# Shaping a minibinder for a Cellulomonas DUF86 protein

How does a small protein hold on to a surface that is part oily and part charged? The helices of our target, a DUF86 domain-containing protein from Cellulomonas, mix hydrophobic side chains with tyrosines, histidines and many carboxylates. A binder has to cover the nonpolar patches while finding partners for any polar groups it takes out of water.

The target sequence is: MKRTTTDLADDALEHLTLIRRYVGEYGLDEEVALDAVALHLSSALDCIGKMPAADRDAACGSEWPQIRSLRNRIAHGYLWIEADVVRGVVREHLDGLEQRLVALVARPDPDV

The starting design, a 93-residue minibinder, is: MRRLLINLEDRAEAFRIEELKSAIPALRRYFKGGFDEEDAERAASIVISLVRKRIGDEIADELEYLLSEEDIDTVGRFLMMFLYDLILAERRR

Here is the predicted structure of the unmutated complex.
């Protein structure tokens, strides 16, 4: 069954919730928690990558090429993300990504 | 799969952290070894056995079914998240 953008955005947001929990509880330097953060980030990016292009661009803004490059490196057998990249995304991009995903879930359905 | 992961995190206290840790080497080999199908099957078998032992047959059967319906990359990512999330949930206790 084809997943809707709302389904994908909800899934991505749940991954971001766990990222925030682990970062809040352990910080960005605890190795096991950072591994979990990286895996959840990878899964959120996979959800976004499955969206139609317009929705994906809404979620990522101008950052989709960099996010796609990261996702593609993971898909080539490297399912972990380098620690510094993970820290950078959490520090610089997590809030914006979350806000844009929330907006995708909340957008009006013209047929309702 | 995400829903199942969250449901299993709510039951993290049913697992023993030593058993969860014992599954990590098989999963790390799968991920760092380039998605070998045999390694993926072994890692999945270990995780399903732990869920069956500590949670029950119904949820273990659901996990097994969902993993059989997914591509190998999705299976591996879920299994790693499953183990790390459960280990971290246990450490909060």
């Amino acid at each position: 069954m084809k997943r809707t953008t709302t389904d994908l955005a909800d899934d991505a947001l749940e991954h971001l919730t766990l990222i925030r929990r682990y970062v809040g509880e352990y910080g960005l330097d605890e190795e096991v928690a950072l591994d979990a953060v990286a895996l959840h980030l990878s899964s959120a990016l996979d959800c976004i990558g499955k969206m139609p292009a317009a929705d994906r661009d809404a979620a990522c803004g101008s950052e989709w090429p960099q996010i796609r490059s990261l996702r593609n490196r993971i898909a080539h057998g490297y399912l972990w993300i380098e620690a510094d990249v993970v820290r950078g995304v959490v520090r610089e991009h997590l809030d914006g990504l979350e806000q844009r995903l929330v907006a995708l879930v909340a957008r009006p359905d013209p047929d309702v | 799969m995400r829903r199942l992961l969250i449901n299993l995190e709510d039951r993290a206290e049913a697992f023993r952290i030593e058993e969860l840790k014992s599954a990590i080497p098989a999963l790390r080999r799968y991920f760092k070894g380039g998605f070998d199908e045999e390694d993926a099957e072994r890692a999945a078998s270990i995780v399903i056995s732990l869920v069956r032992k500590r949670i029950g047959d119904e949820i273990a059967d659901e996990l097994e079914y969902l993993l059989s319906e997914e591509d190998i990359d999705t299976v591996g990512r879920f299994l790693m998240m499953f183990l790390y999330d459960l280990i971290l949930a246990e450490r909060r206790r």

Every structure here is computed, and every outcome comes from comparing predictions, with nothing measured. All changes are made in the binder, each time to the best design so far.

## Helix 5 and helix 1

Is the variant with Y84L and E90K predicted to enhance affinity, reduce it or leave it alone? It is predicted to enhance it. In the binder's helix 5, Y84 lies against the target's V32, D35, A36 and L39 and hydrogen-bonds to D35. Leucine keeps only the packing with D35 and A36, while position 90 has no lasting contact before or after. A compact nonpolar group may fit here better than a ring, but this trial cannot divide the credit. Both changes are carried forward.

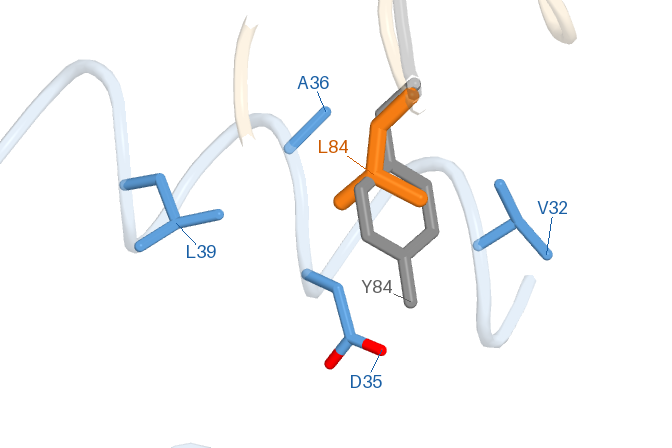
Y84L beside the target's V32, D35, A36 and L39, with the old side chain gray, the new one orange and target residues blue. Throughout, dashed lines are the polar contacts of just the one model drawn; the text goes by what most predictions agree on, which may be fewer bonds.

Would you expect E9R with A26K to make a weaker binder? The prediction is a stronger one, and both changes stay. In helix 1, position 9 gives up a salt bridge with the target's R21 and now just grazes L18. Position 26, in helix 2, stays off the interface, while the binder's R77 gains packing and a hydrogen bond with the target's S43. Both changes add positive charge, which may suit so acidic a surface.

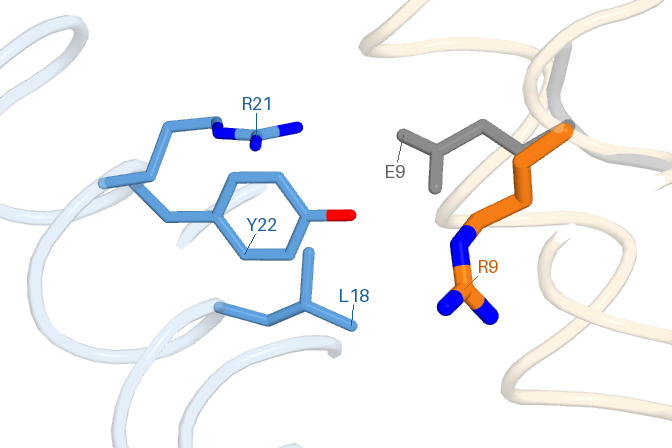
E9R with the target's L18, R21 and Y22.

## The middle and ends of helix 5

Does the variant with M81Q and L88V bind more tightly than the best design so far? No, predicted binding is far weaker. The binder's M81 rests on the target's H15, L39 and H40, whereas glutamine reaches only L39. Valine at 88 retains leucine's partners, the target's Y22, Y26, V32 and A33, and the backbone hydrogen bond to Y26. The lost contacts cast suspicion on the polar glutamine, although the shorter valine could also contribute.

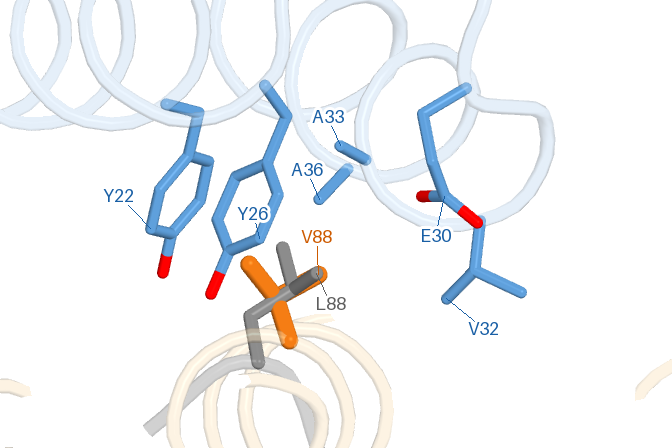
L88V among the target's Y22, Y26, E30, V32, A33 and A36.

How would you classify D73E: helpful, harmful or neutral? It improves predicted affinity and is kept. The aspartate has no regular partner, and the glutamate, one carbon longer, only brushes the target's H76. The binder's R77 meanwhile stops packing against the target's S43. These contacts do not explain the gain.

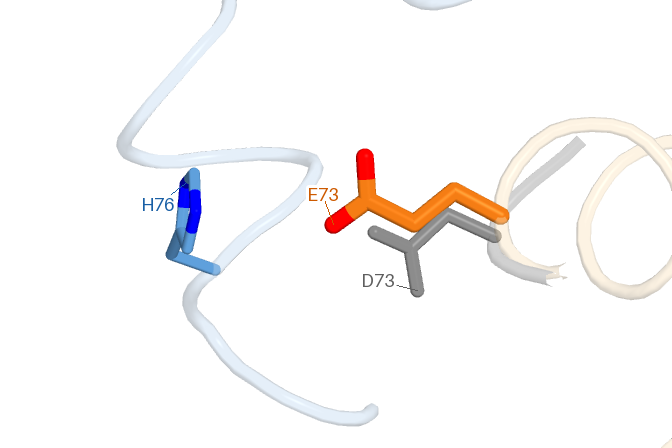
D73E near the target's H76.

Might L88M weaken the binder? Yes, in the prediction it does. Methionine still meets the target's Y22, Y26 and A33, but loses V32 and the backbone hydrogen bond to Y26. A new hydrogen bond from the binder's R91 to that tyrosine is not enough to compensate. Branched leucine probably fits this nonpolar cluster better than a flexible, unbranched chain, and it stays.

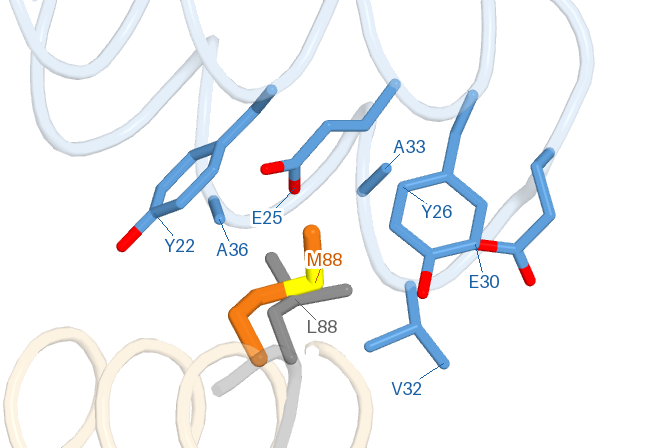
L88M with the target's Y22, E25, Y26, E30, V32, A33 and A36.

## Helix 1 beside E14 of the target

Will I6R tighten binding? No, computed binding is essentially unchanged, so isoleucine remains. Arginine turns a glancing contact with the target's E14 into a salt bridge, and the binder's R77 packs against the target's S43 again. Charged groups must shed water to pair up, and that cost may cancel the benefit here.

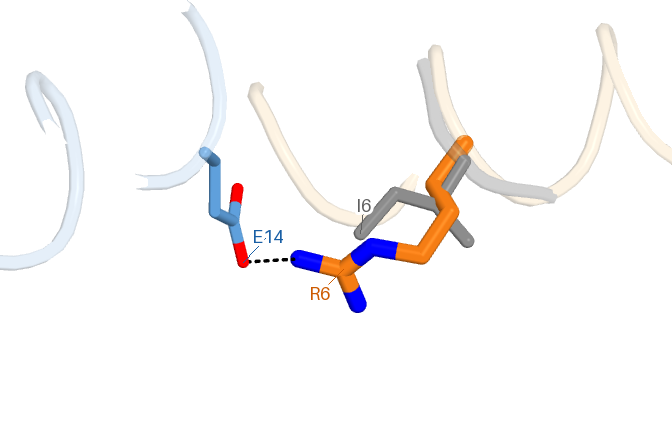
I6R next to the target's E14.

## Helix 5, helix 2 and the adjoining loop

Do F31A and L84E together raise, lower or preserve affinity? They lower predicted affinity sharply, and the binder can no longer be placed reliably on the target. Before the changes, F31 in helix 2 leans on the target's L79, and L84 on its D35 and A36. Alanine removes an aromatic ring, and glutamate would put a negative charge beside that aspartate. Either could be responsible.

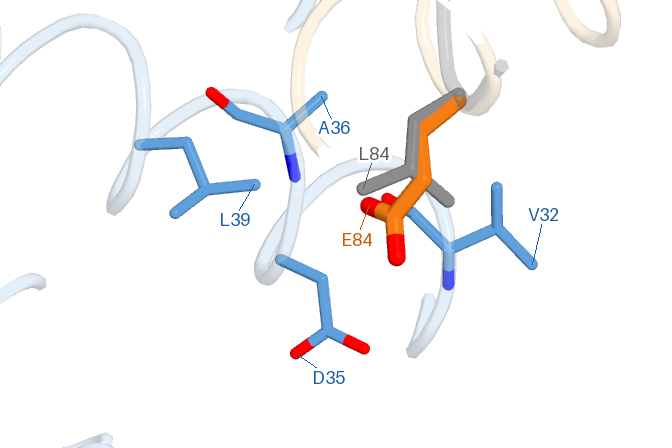
L84E, laid onto the earlier design's pose, with the target's V32, D35, A36 and L39.

Is the binder any weaker with K32E and D85S? It is predicted to be much weaker, with no dependable bound arrangement. The binder's loop residue K32 had touched the target's L79, and D85 had hydrogen-bonded to the target's Y22 and H40, also packing against H40. Serine is shorter and uncharged, so it may fail to serve both partners, but the charge reversal at 32 clouds the interpretation.

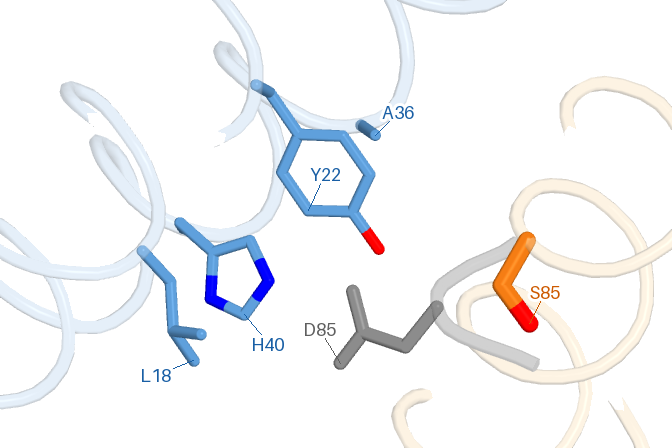
D85S with the target's L18, Y22, A36 and H40.

Do R77N and M81H give a tighter complex? No, the modelled binding is far weaker and the binder's position becomes uncertain. R77 had packed against the target's S42 and D46 and formed a salt bridge with D46, which neutral asparagine cannot do. Histidine brings a rigid, polar ring where methionine lay across the target's H15, L39 and H40. Both polar replacements at 81 thus fare badly, though neither is tested alone.

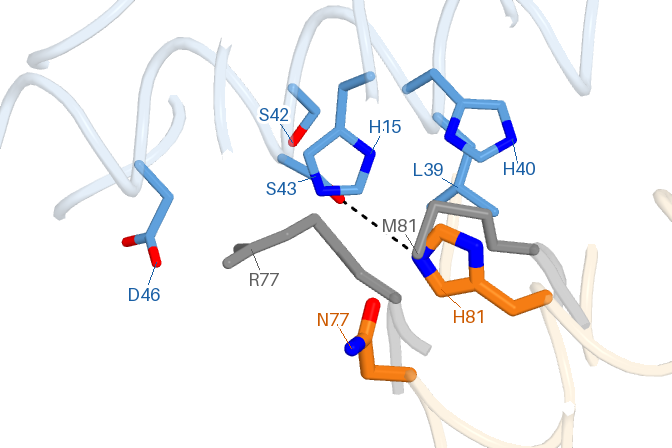
M81H and R77N with the target's H15, L39, H40, S42, S43 and D46.

## The acidic stretch and the area around L39 of the target

Where would you place L5R with G76Q: a gain, a loss or neither? It is a gain in predicted affinity, and both changes are adopted. Neither original residue has a stable contact. R5, in helix 1, now forms a salt bridge with the target's D11 as the binder's R2 loses its own, and Q76 skims the target's G77. The binder's R9 also comes near the like-charged R21 of the target. Another arginine facing the carboxylates may help, as may replacing a glycine within helix 5, since glycine tends to destabilize helices.

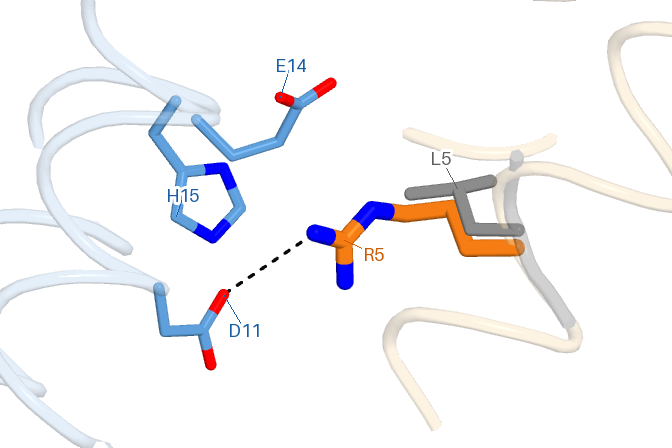
L5R facing the target's D11, E14 and H15.

Could M80F loosen the binder's hold? The predicted hold is about the same, and methionine is retained. Both side chains pack against the target's L39, and the ring finds no further partner. This helix 5 position seems to accept either hydrophobic shape.

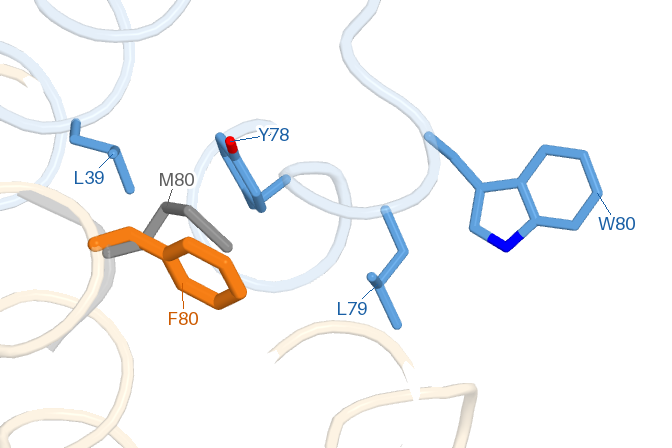
M80F with the target's L39, Y78, L79 and W80.

Does the pair L84M and D85F bind more tightly? No, it is predicted to bind far more weakly, and no convincing complex emerges. Leucine had fitted against the target's D35 and A36, with aspartate hydrogen-bonded to Y22 and H40. Phenylalanine is bulky and cannot make those bonds, a plausible cause of the loss, though methionine's share is unknown.

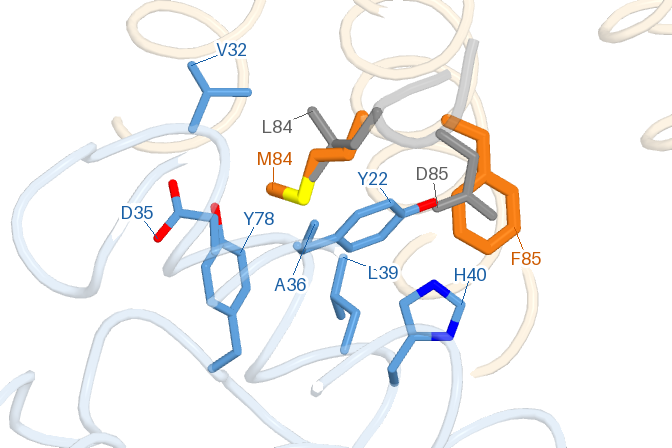
L84M and D85F with the target's Y22, V32, D35, A36, L39, H40 and Y78.

## The flanks of the interface

Are R2E and R91K, taken together, favorable, unfavorable or neutral? They are unfavorable for predicted affinity. Though close to the target's R3, the binder's R2 forms a salt bridge with D7 and packs along D10, D11 and E14. Glutamate loses these contacts and sits near the like-charged E14, and the bridge from the binder's R5 to D11 disappears too. Lysine at 91 keeps the salt bridge with the target's E30 but leaves V32. Repulsion from the acidic stretch is a likely contributor.

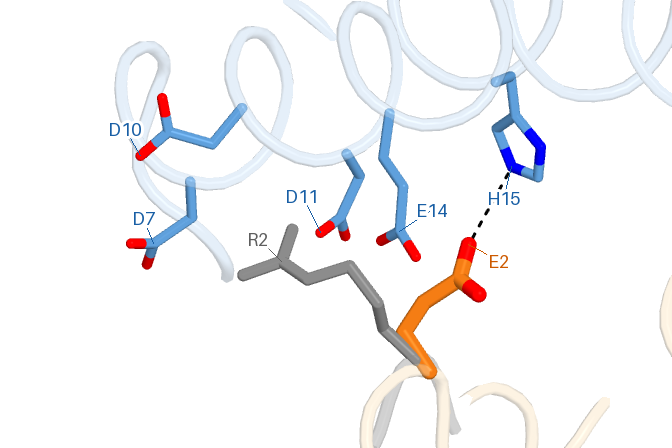
R2E beside the target's D7, D10, D11, E14 and H15.

Should we expect weaker binding from F31L with L84R? Yes, far weaker by prediction, with no trustworthy placement of the binder. F31 by now has only a faint contact with the target's L79, while L84 sits on D35 and A36. Arginine might in principle pair with that aspartate, but a long, charged chain may be hard to accommodate against the alanine. The lost ring at 31 could matter as well.

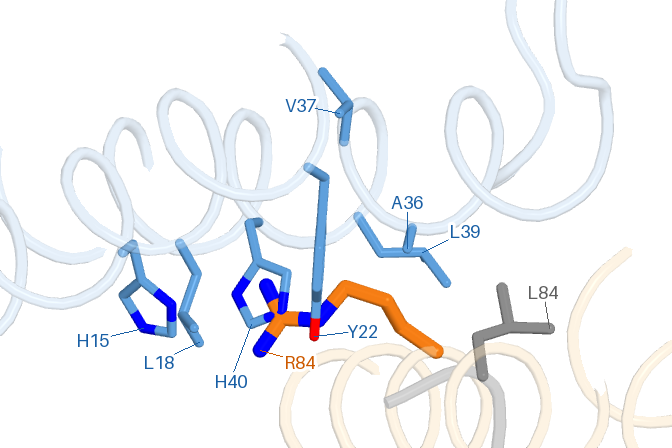
L84R, laid onto the earlier design's pose, with the target's H15, L18, Y22, A36, V37, L39 and H40.

## Around Y22, Y26 and H40 of the target

Is binding tighter with D85E and R91K? No, the computed binding is much weaker. Glutamate keeps the hydrogen bonds to the target's Y22 and H40 and adds packing on Y22, while lysine again holds E30 and loses V32. Other contacts shift: the binder's L84 and I87 meet V32, its R2 trades packing on D10 and D11 for a salt bridge with E14, and its R5 lets go of D11. The extra carbon at 85 may push the binder out of its preferred position, but the lysine is not cleared.

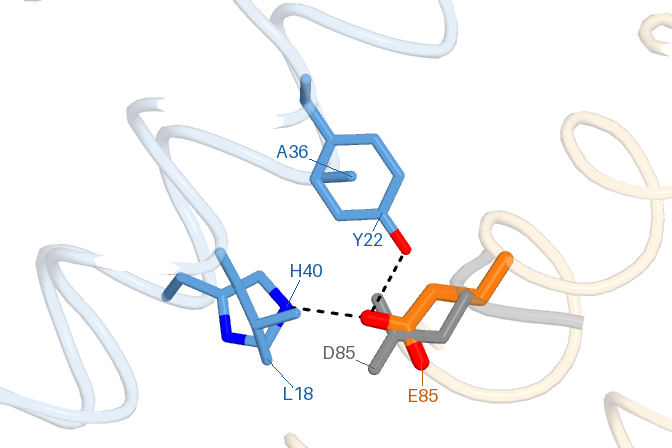
D85E with the target's L18, Y22, A36 and H40.

What does D85V alone do: improve affinity, reduce it or make no difference? It greatly reduces predicted affinity, leaving the bound position in doubt. Valine is close to aspartate in size but cannot hydrogen-bond to the target's Y22 or H40. Here the loss belongs to position 85 alone. Together with the serine, phenylalanine and glutamate variants, it suggests that this spot needs both a carboxylate and the short reach of aspartate.

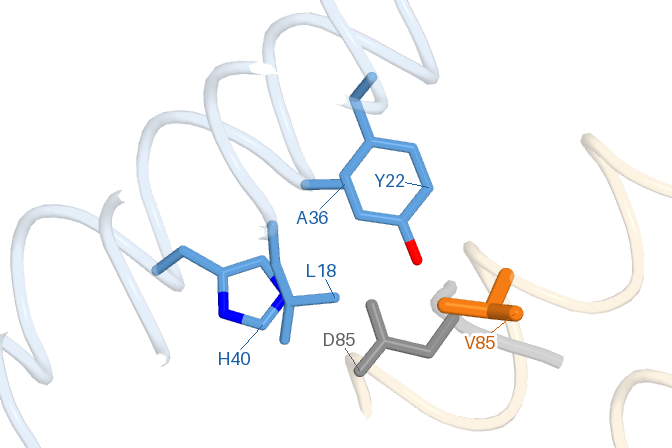
D85V with the target's L18, Y22, A36 and H40.

Does L88M combined with R92A make a weaker binder? Yes, the prediction is weaker. This time methionine touches all four of leucine's packing partners, yet it again lacks the backbone hydrogen bond to the target's Y26, against which the binder's R91 now packs. Alanine at 92 escapes the like charge of the target's R21 but gives up a salt bridge with E25, only lightly contacting E25 and Y26. Since L88M is also worse alone, we cannot say what R92A costs.

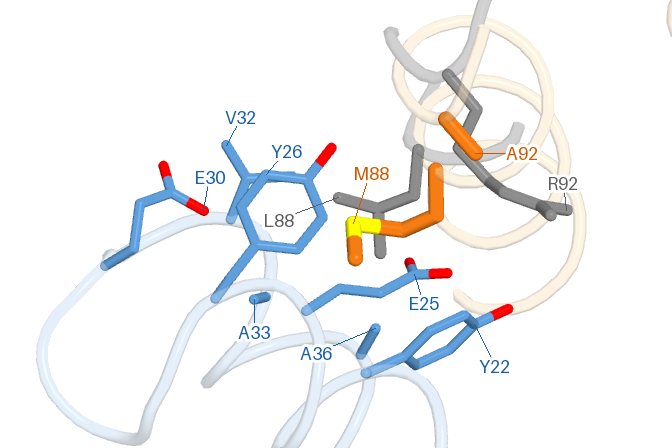
L88M and R92A with the target's Y22, E25, Y26, E30, V32, A33 and A36.

## What this target wants from a binder

The best design overall carries L5R, E9R, A26K, D73E, G76Q, Y84L and E90K. It is predicted to bind far better than the start, with a confidently modelled interface.

Its sequence is: MRRLRINLRDRAEAFRIEELKSAIPKLRRYFKGGFDEEDAERAASIVISLVRKRIGDEIADELEYLLSEEDIETVQRFLMMFLLDLILAKRRR

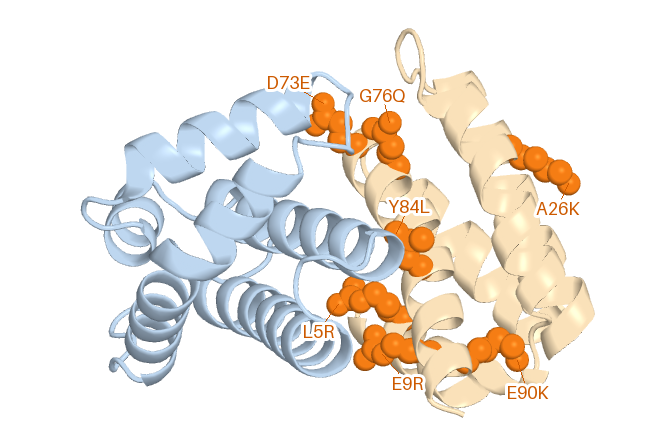
The final complex, with the target pale blue, the binder pale orange and side chains that differ from the start as orange spheres.

The predictions favor an interface carried by helix 5. Its best-supported requirement is aspartate at 85, hydrogen-bonded to the target's Y22 and H40. Around it they favor leucine at 88 for the target's Y22, Y26, V32 and A33 and, on the evidence of paired changes, leucine at 84 and methionine at 81. Position 80 takes methionine or phenylalanine against the target's L39.

Around this core, the favored design offers positive charge. The binder's R2, R5 and R9 pair with the target's D7, D11 and E14, and its R28, R77, R91 and R92 with D35, D46, E30 and E25, respectively. One more salt bridge need not help, as position 6 shows.

The predictions argue against replacing the binder's D85 or putting methionine at 88. Less certainly, because these changes come in pairs, they argue against a polar side chain at 81, a charge at 84, the loss of the binder's F31 or R77, and a carboxylate at 2 facing the target's acidic stretch.